# Fitting a minibinder to ribosomal protein uL24

One arginine of the target lies where the first and third helices of the starting minibinder meet it, with glutamates and a phenylalanine gathered around its side chain. The target is uL24, a protein of the bacterial large ribosomal subunit. All structures here are predicted, and the binding outcomes are computed from them rather than measured.

Target sequence: MAGKAKIRKDDLVAVTIGKERGKTGKVLRVYPDKGRAIVEKLNFQKRHVRKGHPMAQQGGVIEREAPIPLTNLRLICPKCQEKMRPRFQALESGTRVRVCRKCGEQIG

Starting binder: DENEDEAAELVDKVLDRGEDTYSEDVKNAYRIYSNLVAYEYPDLSDSQEEAAFKAIKEIFEKYLNQ

Folding the sequences together gives this model.
Amino acid sequence: MAGKAKIRKDDLVAVTIGKERGKTGKVLRVYPDKGRAIVEKLNFQKRHVRKGHPMAQQGGVIEREAPIPLTNLRLICPKCQEKMRPRFQALESGTRVRVCRKCGEQIG
Amino acid sequence: DENEDEAAELVDKVLDRGEDTYSEDVKNAYRIYSNLVAYEYPDLSDSQEEAAFKAIKEIFEKYLNQ
């Protein structure tokens, strides 16, 4: 069952597993049901597109960011700049926020 | 926290082995690891998560030492 992902659009994340380990980027999109995210300028893959495709009228091969498993990513805290798995905290107002596991500051 | 970091390093080594099929306990450990990293579980305590990462780490260590 897909739950609420810890990583959200516009988060800064680092890759922790695989060939792009150590690289960072901004999250452009999250697919919680597939457990993946698109991270700006990371994991480019070649795609074959048919003639008439909006990005390539002639068709052929283009490069686009491919989804990265959420397992391979860690949030970078905007306050302390540490890579970490955020903690989930419910406020008294009923609002749920992410908290940095390292410095304790609310992230959103 | 320390168990999570150690488990993460071991996951990279487990995947580098490139097995066509991993044992059921390794597959289950990876699935649980992935879920804990990727998704929110409001009903889990910090100590429960730490214990889970410790168990996951031990399974990966056992596999890697075979």

That arginine is R85. Binder helix 1 also reaches the target's G18, R21 and R74, helix 2 crosses L70 and T71, and the following loop runs along the target's N-terminal segment. Each step applies replacements to the baseline, the best binder so far, beginning with the starting design.

## Step 1

What does E40R/F53M do? Predicted binding is sharply reduced, and the baseline stays. Binder E40 lies against the target's K4 and F88, and binder F53 against R85, but the variant cannot be placed reliably. An arginine at 40 may be unwelcome near the target's K4 and R96, although its effect cannot be separated from losing the ring at 53.

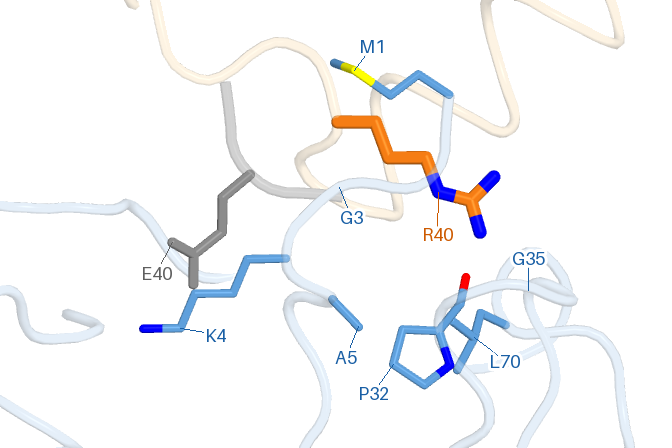
E40R, with the variant laid onto the earlier pose near target G3, K4 and A5, shows the old side chain in gray, the new in orange and the target in blue. Here and below, any dashes link polar atoms that lie close in one sampled model; the text follows the consensus of the predictions, so the two can differ.

## Step 2

How does D1L/Y39I/P42A/F53A fare? It underperforms by a wide margin in silico and is dropped. Binder Y39 hydrogen-bonds to the backbone of target P32 and G35, which isoleucine's side chain cannot do. The alanines shrink side chains that rest on the target's R96 and R85. With no dependable model of the complex, these remain possible causes.

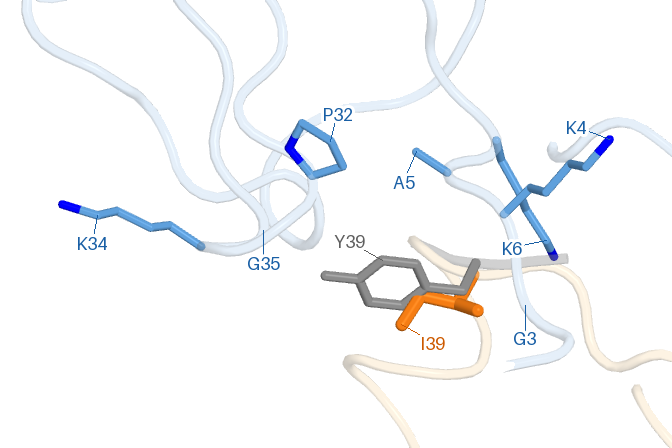
Y39I is shown with target A5, K6, P32 and G35.

## Step 3

What follows from D12N/E40D? Predicted binding is improved, and this becomes the baseline. In helix 1, N12 gives up the aspartate's salt bridge to target R21 but packs on I17 and R21, adding a backbone hydrogen bond at T16 to the one at G18. An amide can donate hydrogen bonds as well as accept them, which may suit this loop.

The shorter D40 forms a salt bridge with target R96 and extends its backbone pairing from K4 to G3. Binder Y33 and Y41 gain packing on I17 and A2, while Y39 loses its contacts with G3 and K6. Either replacement, or both, could account for the gain.

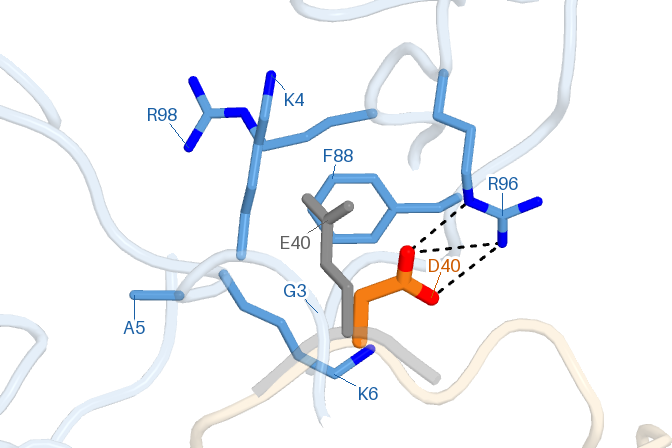
E40D is shown with target G3, K4, F88 and R96.

## Step 4

Where does E4F/L36F/Y39F/P42Y leave the design? Predicted binding falls steeply, so the baseline holds. Binder F4 still touches target R74 and R85 but cannot form the glutamate's salt bridges. F39 packs more widely yet lacks the hydroxyl that reaches P32 and G35, and Y42 leaves R96. Together these losses seem to outweigh a new backbone bond from F36 to target K6.

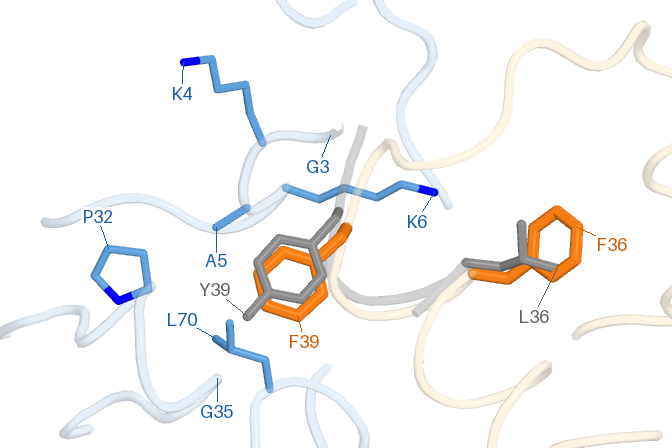
Y39F and L36F are shown with target K4, A5, K6, G35 and L70.

## Step 5

What is the effect of D16E/S23T/R31A/Y33F? It outperforms the baseline in silico, and all four replacements carry forward. In helix 2, F33 keeps the tyrosine's packing on target I17 and T71 while losing its hydrogen bond to R74, so that bond appears dispensable. Binder positions 16, 23 and 31 have no lasting contact with the target. The contacts do not explain the gain.

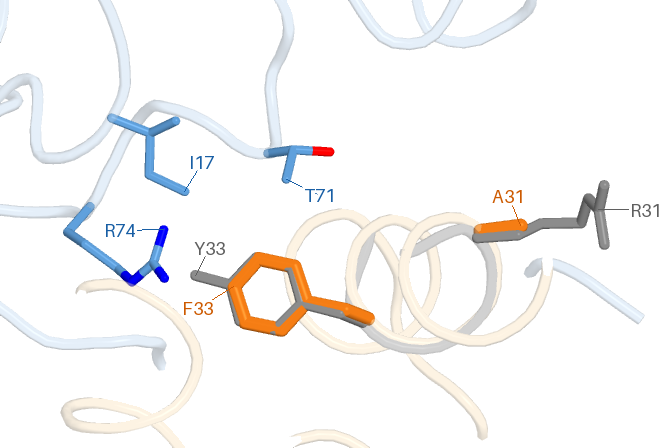
Y33F and R31A are shown with target I17, T71 and R74.

## Step 6

How does V26A/N35M/V37M/D40E compare? Predicted binding is reduced, and the variant is set aside. Binder M37 covers target T71, R74 and R85 just as valine does, and E40 retains the backbone pairing and the salt bridge to R96. Positions 26 and 35 stay clear of the target. Nothing in these contacts accounts for the decline.

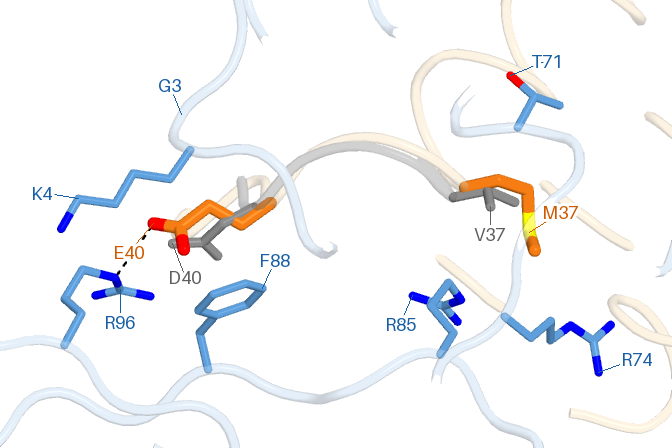
D40E and V37M are shown with target K4, T71, R74, R85 and R96.

## Step 7

What happens with N12W/A38K? The pair underperforms in silico and is not kept. Binder W12 lies against target I17, G18 and R21 but loses the hydrogen bonds to T16 and G18, suggesting that bulk is a poor substitute for them. K38 keeps alanine's contacts with K6 and L70, though it brings positive charge to an already basic surface.

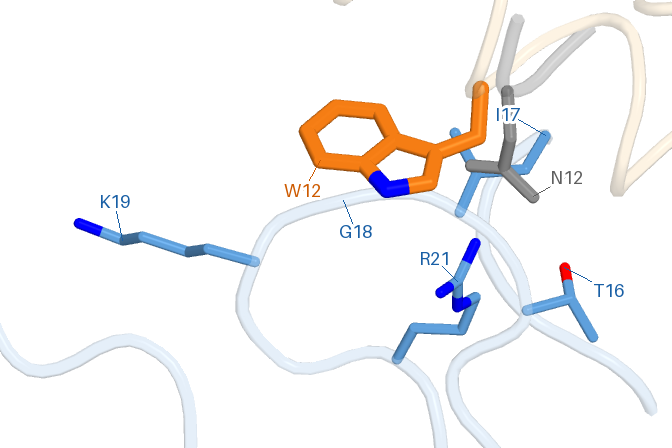
N12W is shown with target T16, I17, G18 and R21.

## Step 8

What does D1W/A38S bring? Predicted binding is reduced, leaving the baseline in place. Binder D1 forms a salt bridge with target R85 in the baseline, whereas W1 finds no stable partner. S38 preserves the contacts with K6 and L70 and adds a hydrogen bond to the T71 backbone. The lost charge pair is a plausible cause, but serine may also contribute.

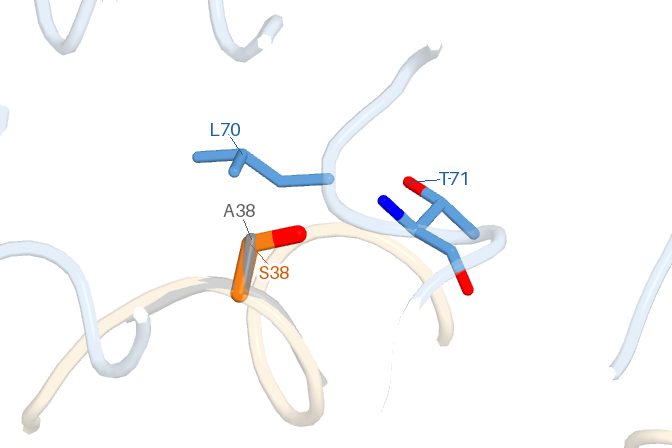
A38S is shown with target L70 and T71.

## Step 9

How does L36Y/Y39W/P42W/D46N perform? It underperforms the baseline in silico and goes no further. Binder W39 packs broadly, from target K4 to L70, but lacks tyrosine's hydrogen bonds to P32 and G35. W42 comes away from R96, and D40 loses its backbone bond to G3. New hydrogen bonds from Y36 to target K6 and from N46 to R87 apparently do not compensate.

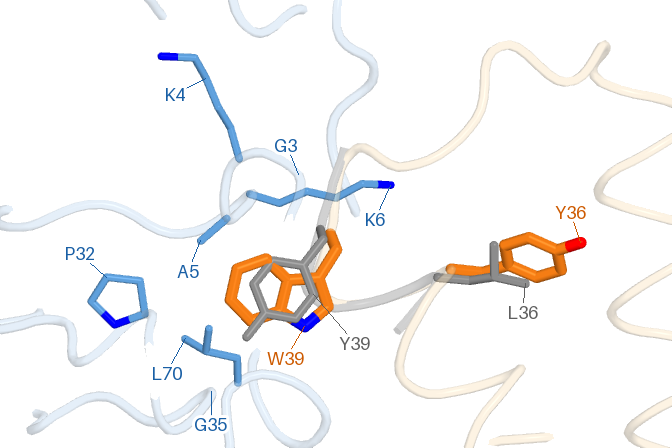
Y39W and L36Y are shown with target K4, A5, K6, P32 and G35.

## Step 10

What comes of N12D/D40E? Predicted binding is reduced, so N12 and D40 remain. This reversal of step 3 restores the salt bridge from binder position 12 to target R21 but removes the hydrogen bond to T16. E40 still pairs with R96, yet loses the backbone bond to G3, and binder Y41 leaves A2. Bonds to the target's backbone may therefore matter more here than an extra charge pair.

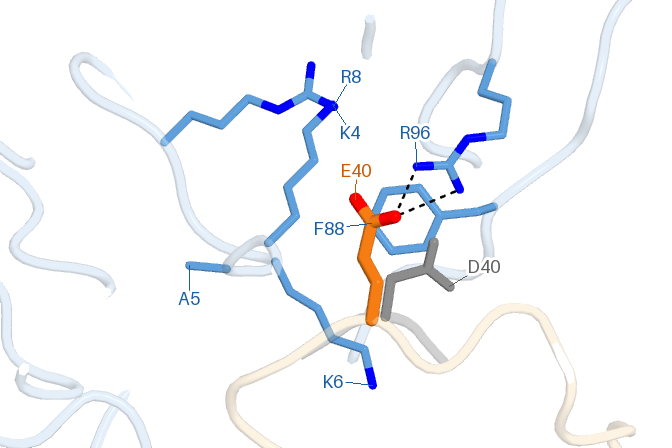
D40E is shown with target K4, F88 and R96.

## Step 11

What does E9Q/N12V/Y30R/L36F produce? Predicted binding is greatly reduced, and the variant is discarded. The modelled complex is too uncertain to read. Binder E9, Y30 and L36 only graze the target in the baseline, while N12 bonds to the backbone of T16 and G18. Valine's side chain cannot do that, making it a reasonable but unproven suspect.

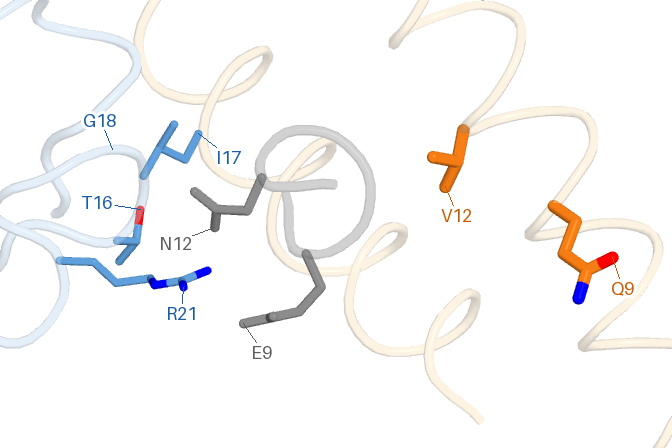
N12V and E9Q are shown with target T16, I17, G18 and R21, with the variant laid onto the earlier pose.

## Step 12

How does the design respond to E4K/E49Y? It underperforms in silico, and the baseline stands. Binder K4 trades salt bridges with target R74 and R85 for a position near the like charges of K6 and R74. In helix 3, Y49 touches R85 but loses the salt bridges to R85 and R101. Binder D1 and D5 now pair with R74, which may soften the penalty.

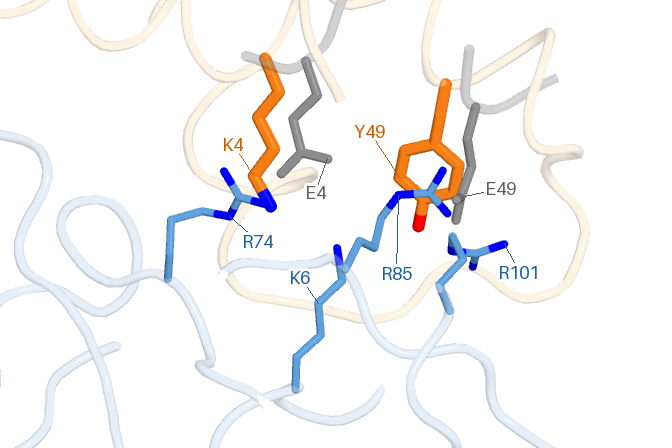
E4K and E49Y are shown with target K6, R74, R85 and R101.

## Step 13

What results from A38E/Y39P/D40T/P42E? Predicted binding drops heavily, and none of it is retained. The binder shifts on the target. E38 loses the backbone pairing with target K6, P39 cannot bond to P32 or G35, and T40 and E42 merely brush K4. Binder F33 and S34 also lose contacts with T71, suggesting that this stretch helps position helix 2 as a whole.

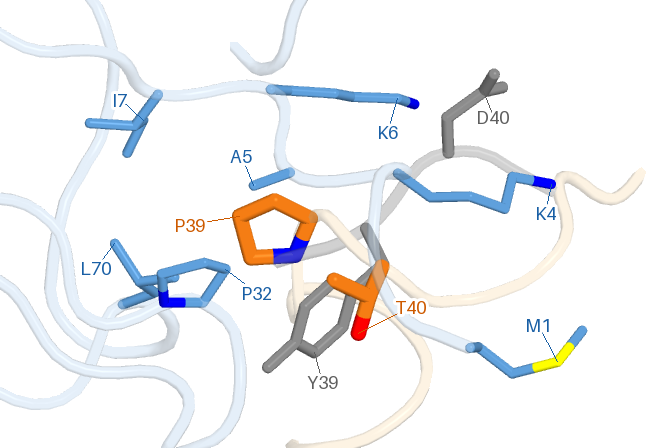
Y39P and D40T are shown with target K4, A5, K6 and L70.

## Step 14

Where does Y41F/P42H come out? Predicted binding is reduced, so the baseline continues. Binder F41 keeps its packing on target A2 but not M1, and H42 no longer rests on R96. Proline also restricts the backbone, so its removal may loosen the loop, though the missing tyrosine hydroxyl could matter too.

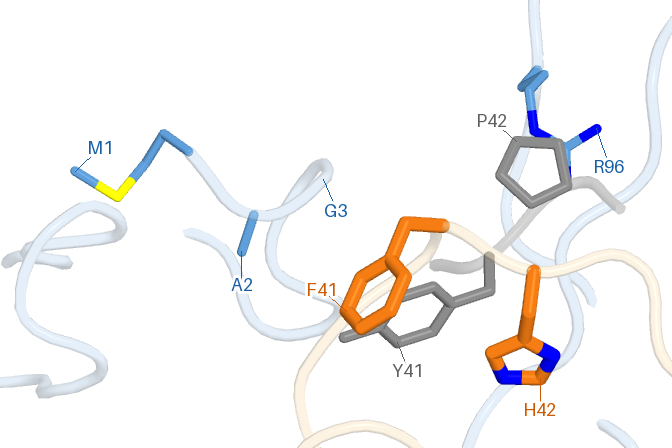
Y41F and P42H are shown with target M1, A2 and R96.

## Step 15

What is the outcome of A38N/E49Y? The variant badly underperforms in silico and is rejected. Binder N38 adds hydrogen bonds to target T71, but Y49 loses the salt bridges to R85 and R101 and gains nothing in return. Binder N12 and V37 also lose packing on R21 and R74. As in step 8, extra hydrogen bonding from position 38 comes without a net gain.

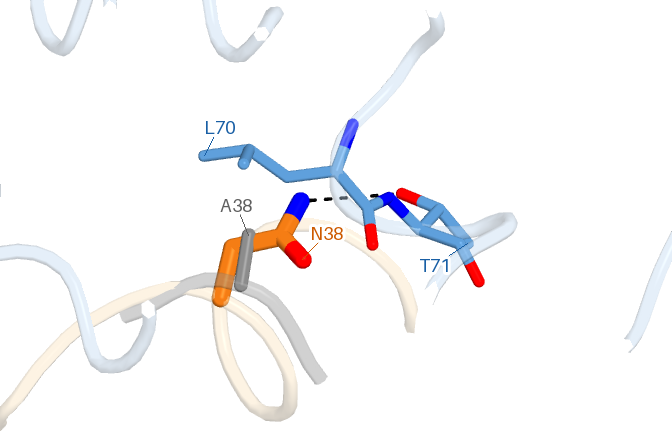
A38N is shown with target L70 and T71.

## Step 16

How does Y41H/F53A turn out? Predicted binding is strongly reduced, and the baseline is kept. Binder H41 touches target A2 but not M1, while A53 no longer reaches R85. Binder E4 loses its packing on R85 and its salt bridge to R74. The ring at 53 may help organize this cluster, although its loss is not tested alone.

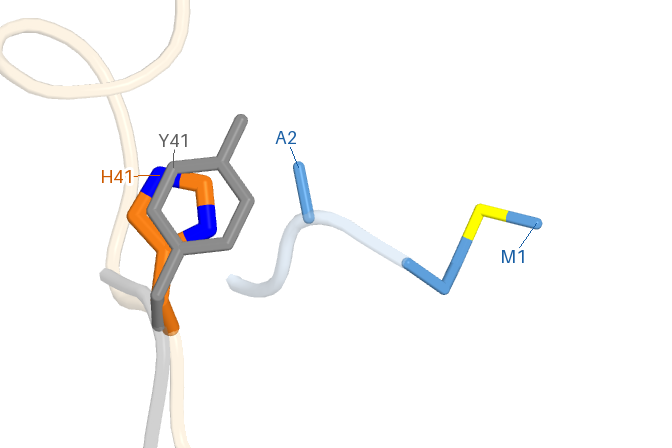
Y41H is shown with target M1 and A2.

## Step 17

What does N12D/S34F do to the baseline? It underperforms in silico and is not adopted. Binder D12 again gains the salt bridge to target R21 while losing the bond to T16. F34 packs on G35, P69 and T71 but lacks serine's hydrogen bond to T71, and neighboring F33 loses contact with that threonine. A small polar side chain may fit better here.

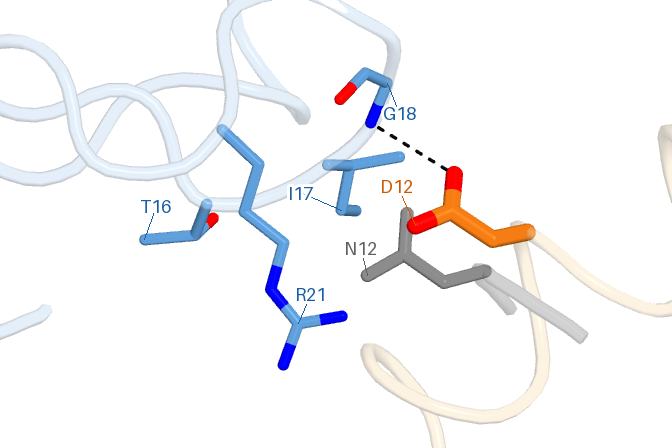
N12D is shown with target T16, I17, G18 and R21.

## Step 18

How does E4H/D46S/E49N/F53R fare? Predicted binding is severely reduced, and the baseline is unchanged. No trustworthy arrangement of the complex emerges. The replacements strip acids from the binder surface facing target R74, R85, R87 and R101, and put an arginine where F53 meets R85. Lost attraction and added repulsion are the likely reasons.

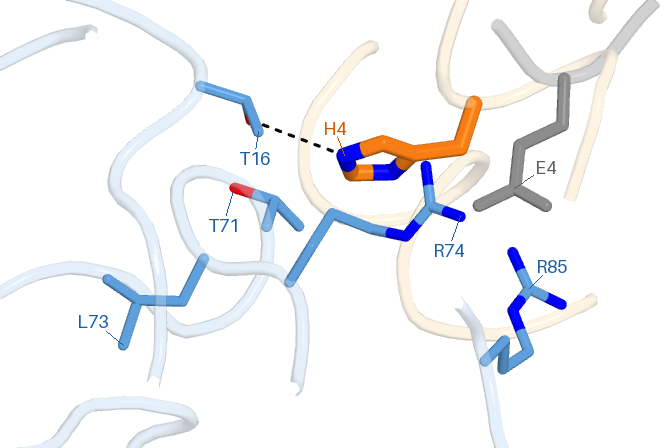
E4H is shown with target T71, R74 and R85.

## What uL24 wants from a binder

The best design comes from step 5. It carries D12N/D16E/S23T/R31A/Y33F/E40D, has a confidently modelled interface, and far outperforms the starting design in silico.

Final binder: DENEDEAAELVNKVLERGEDTYTEDVKNAYAIFSNLVAYDYPDLSDSQEEAAFKAIKEIFEKYLNQ

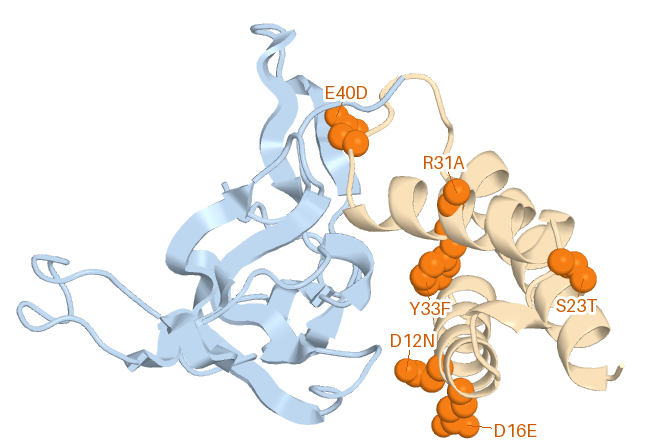
The whole final complex shows the target in pale blue, the binder in pale orange and the side chains that differ from the start as orange spheres.

Because every step combines replacements, preferences at single positions are inferences. The predictions favor acids at binder positions 1, 4 and 49 to meet the target's R74, R85 and R101, with phenylalanine at 53 against R85. At 12 they favor asparagine, which bonds to the backbone of target T16 and G18.

Along binder helix 2, they favor F33 against target I17 and T71, a small hydrogen-bonding S34 at T71, and compact V37 and A38, the latter pairing with the K6 backbone. In the binder's loop, they favor Y39 with its hydroxyl reaching target P32 and G35, a short acid at 40 near R96, Y41 against M1 and A2, and P42 on R96.

The changes to avoid, on these predictions, are positive charges facing the target's arginines, loss of the ring at 53, larger side chains at 38 or 42, and extra bulk that costs a hydrogen bond at 12, 34 or 39.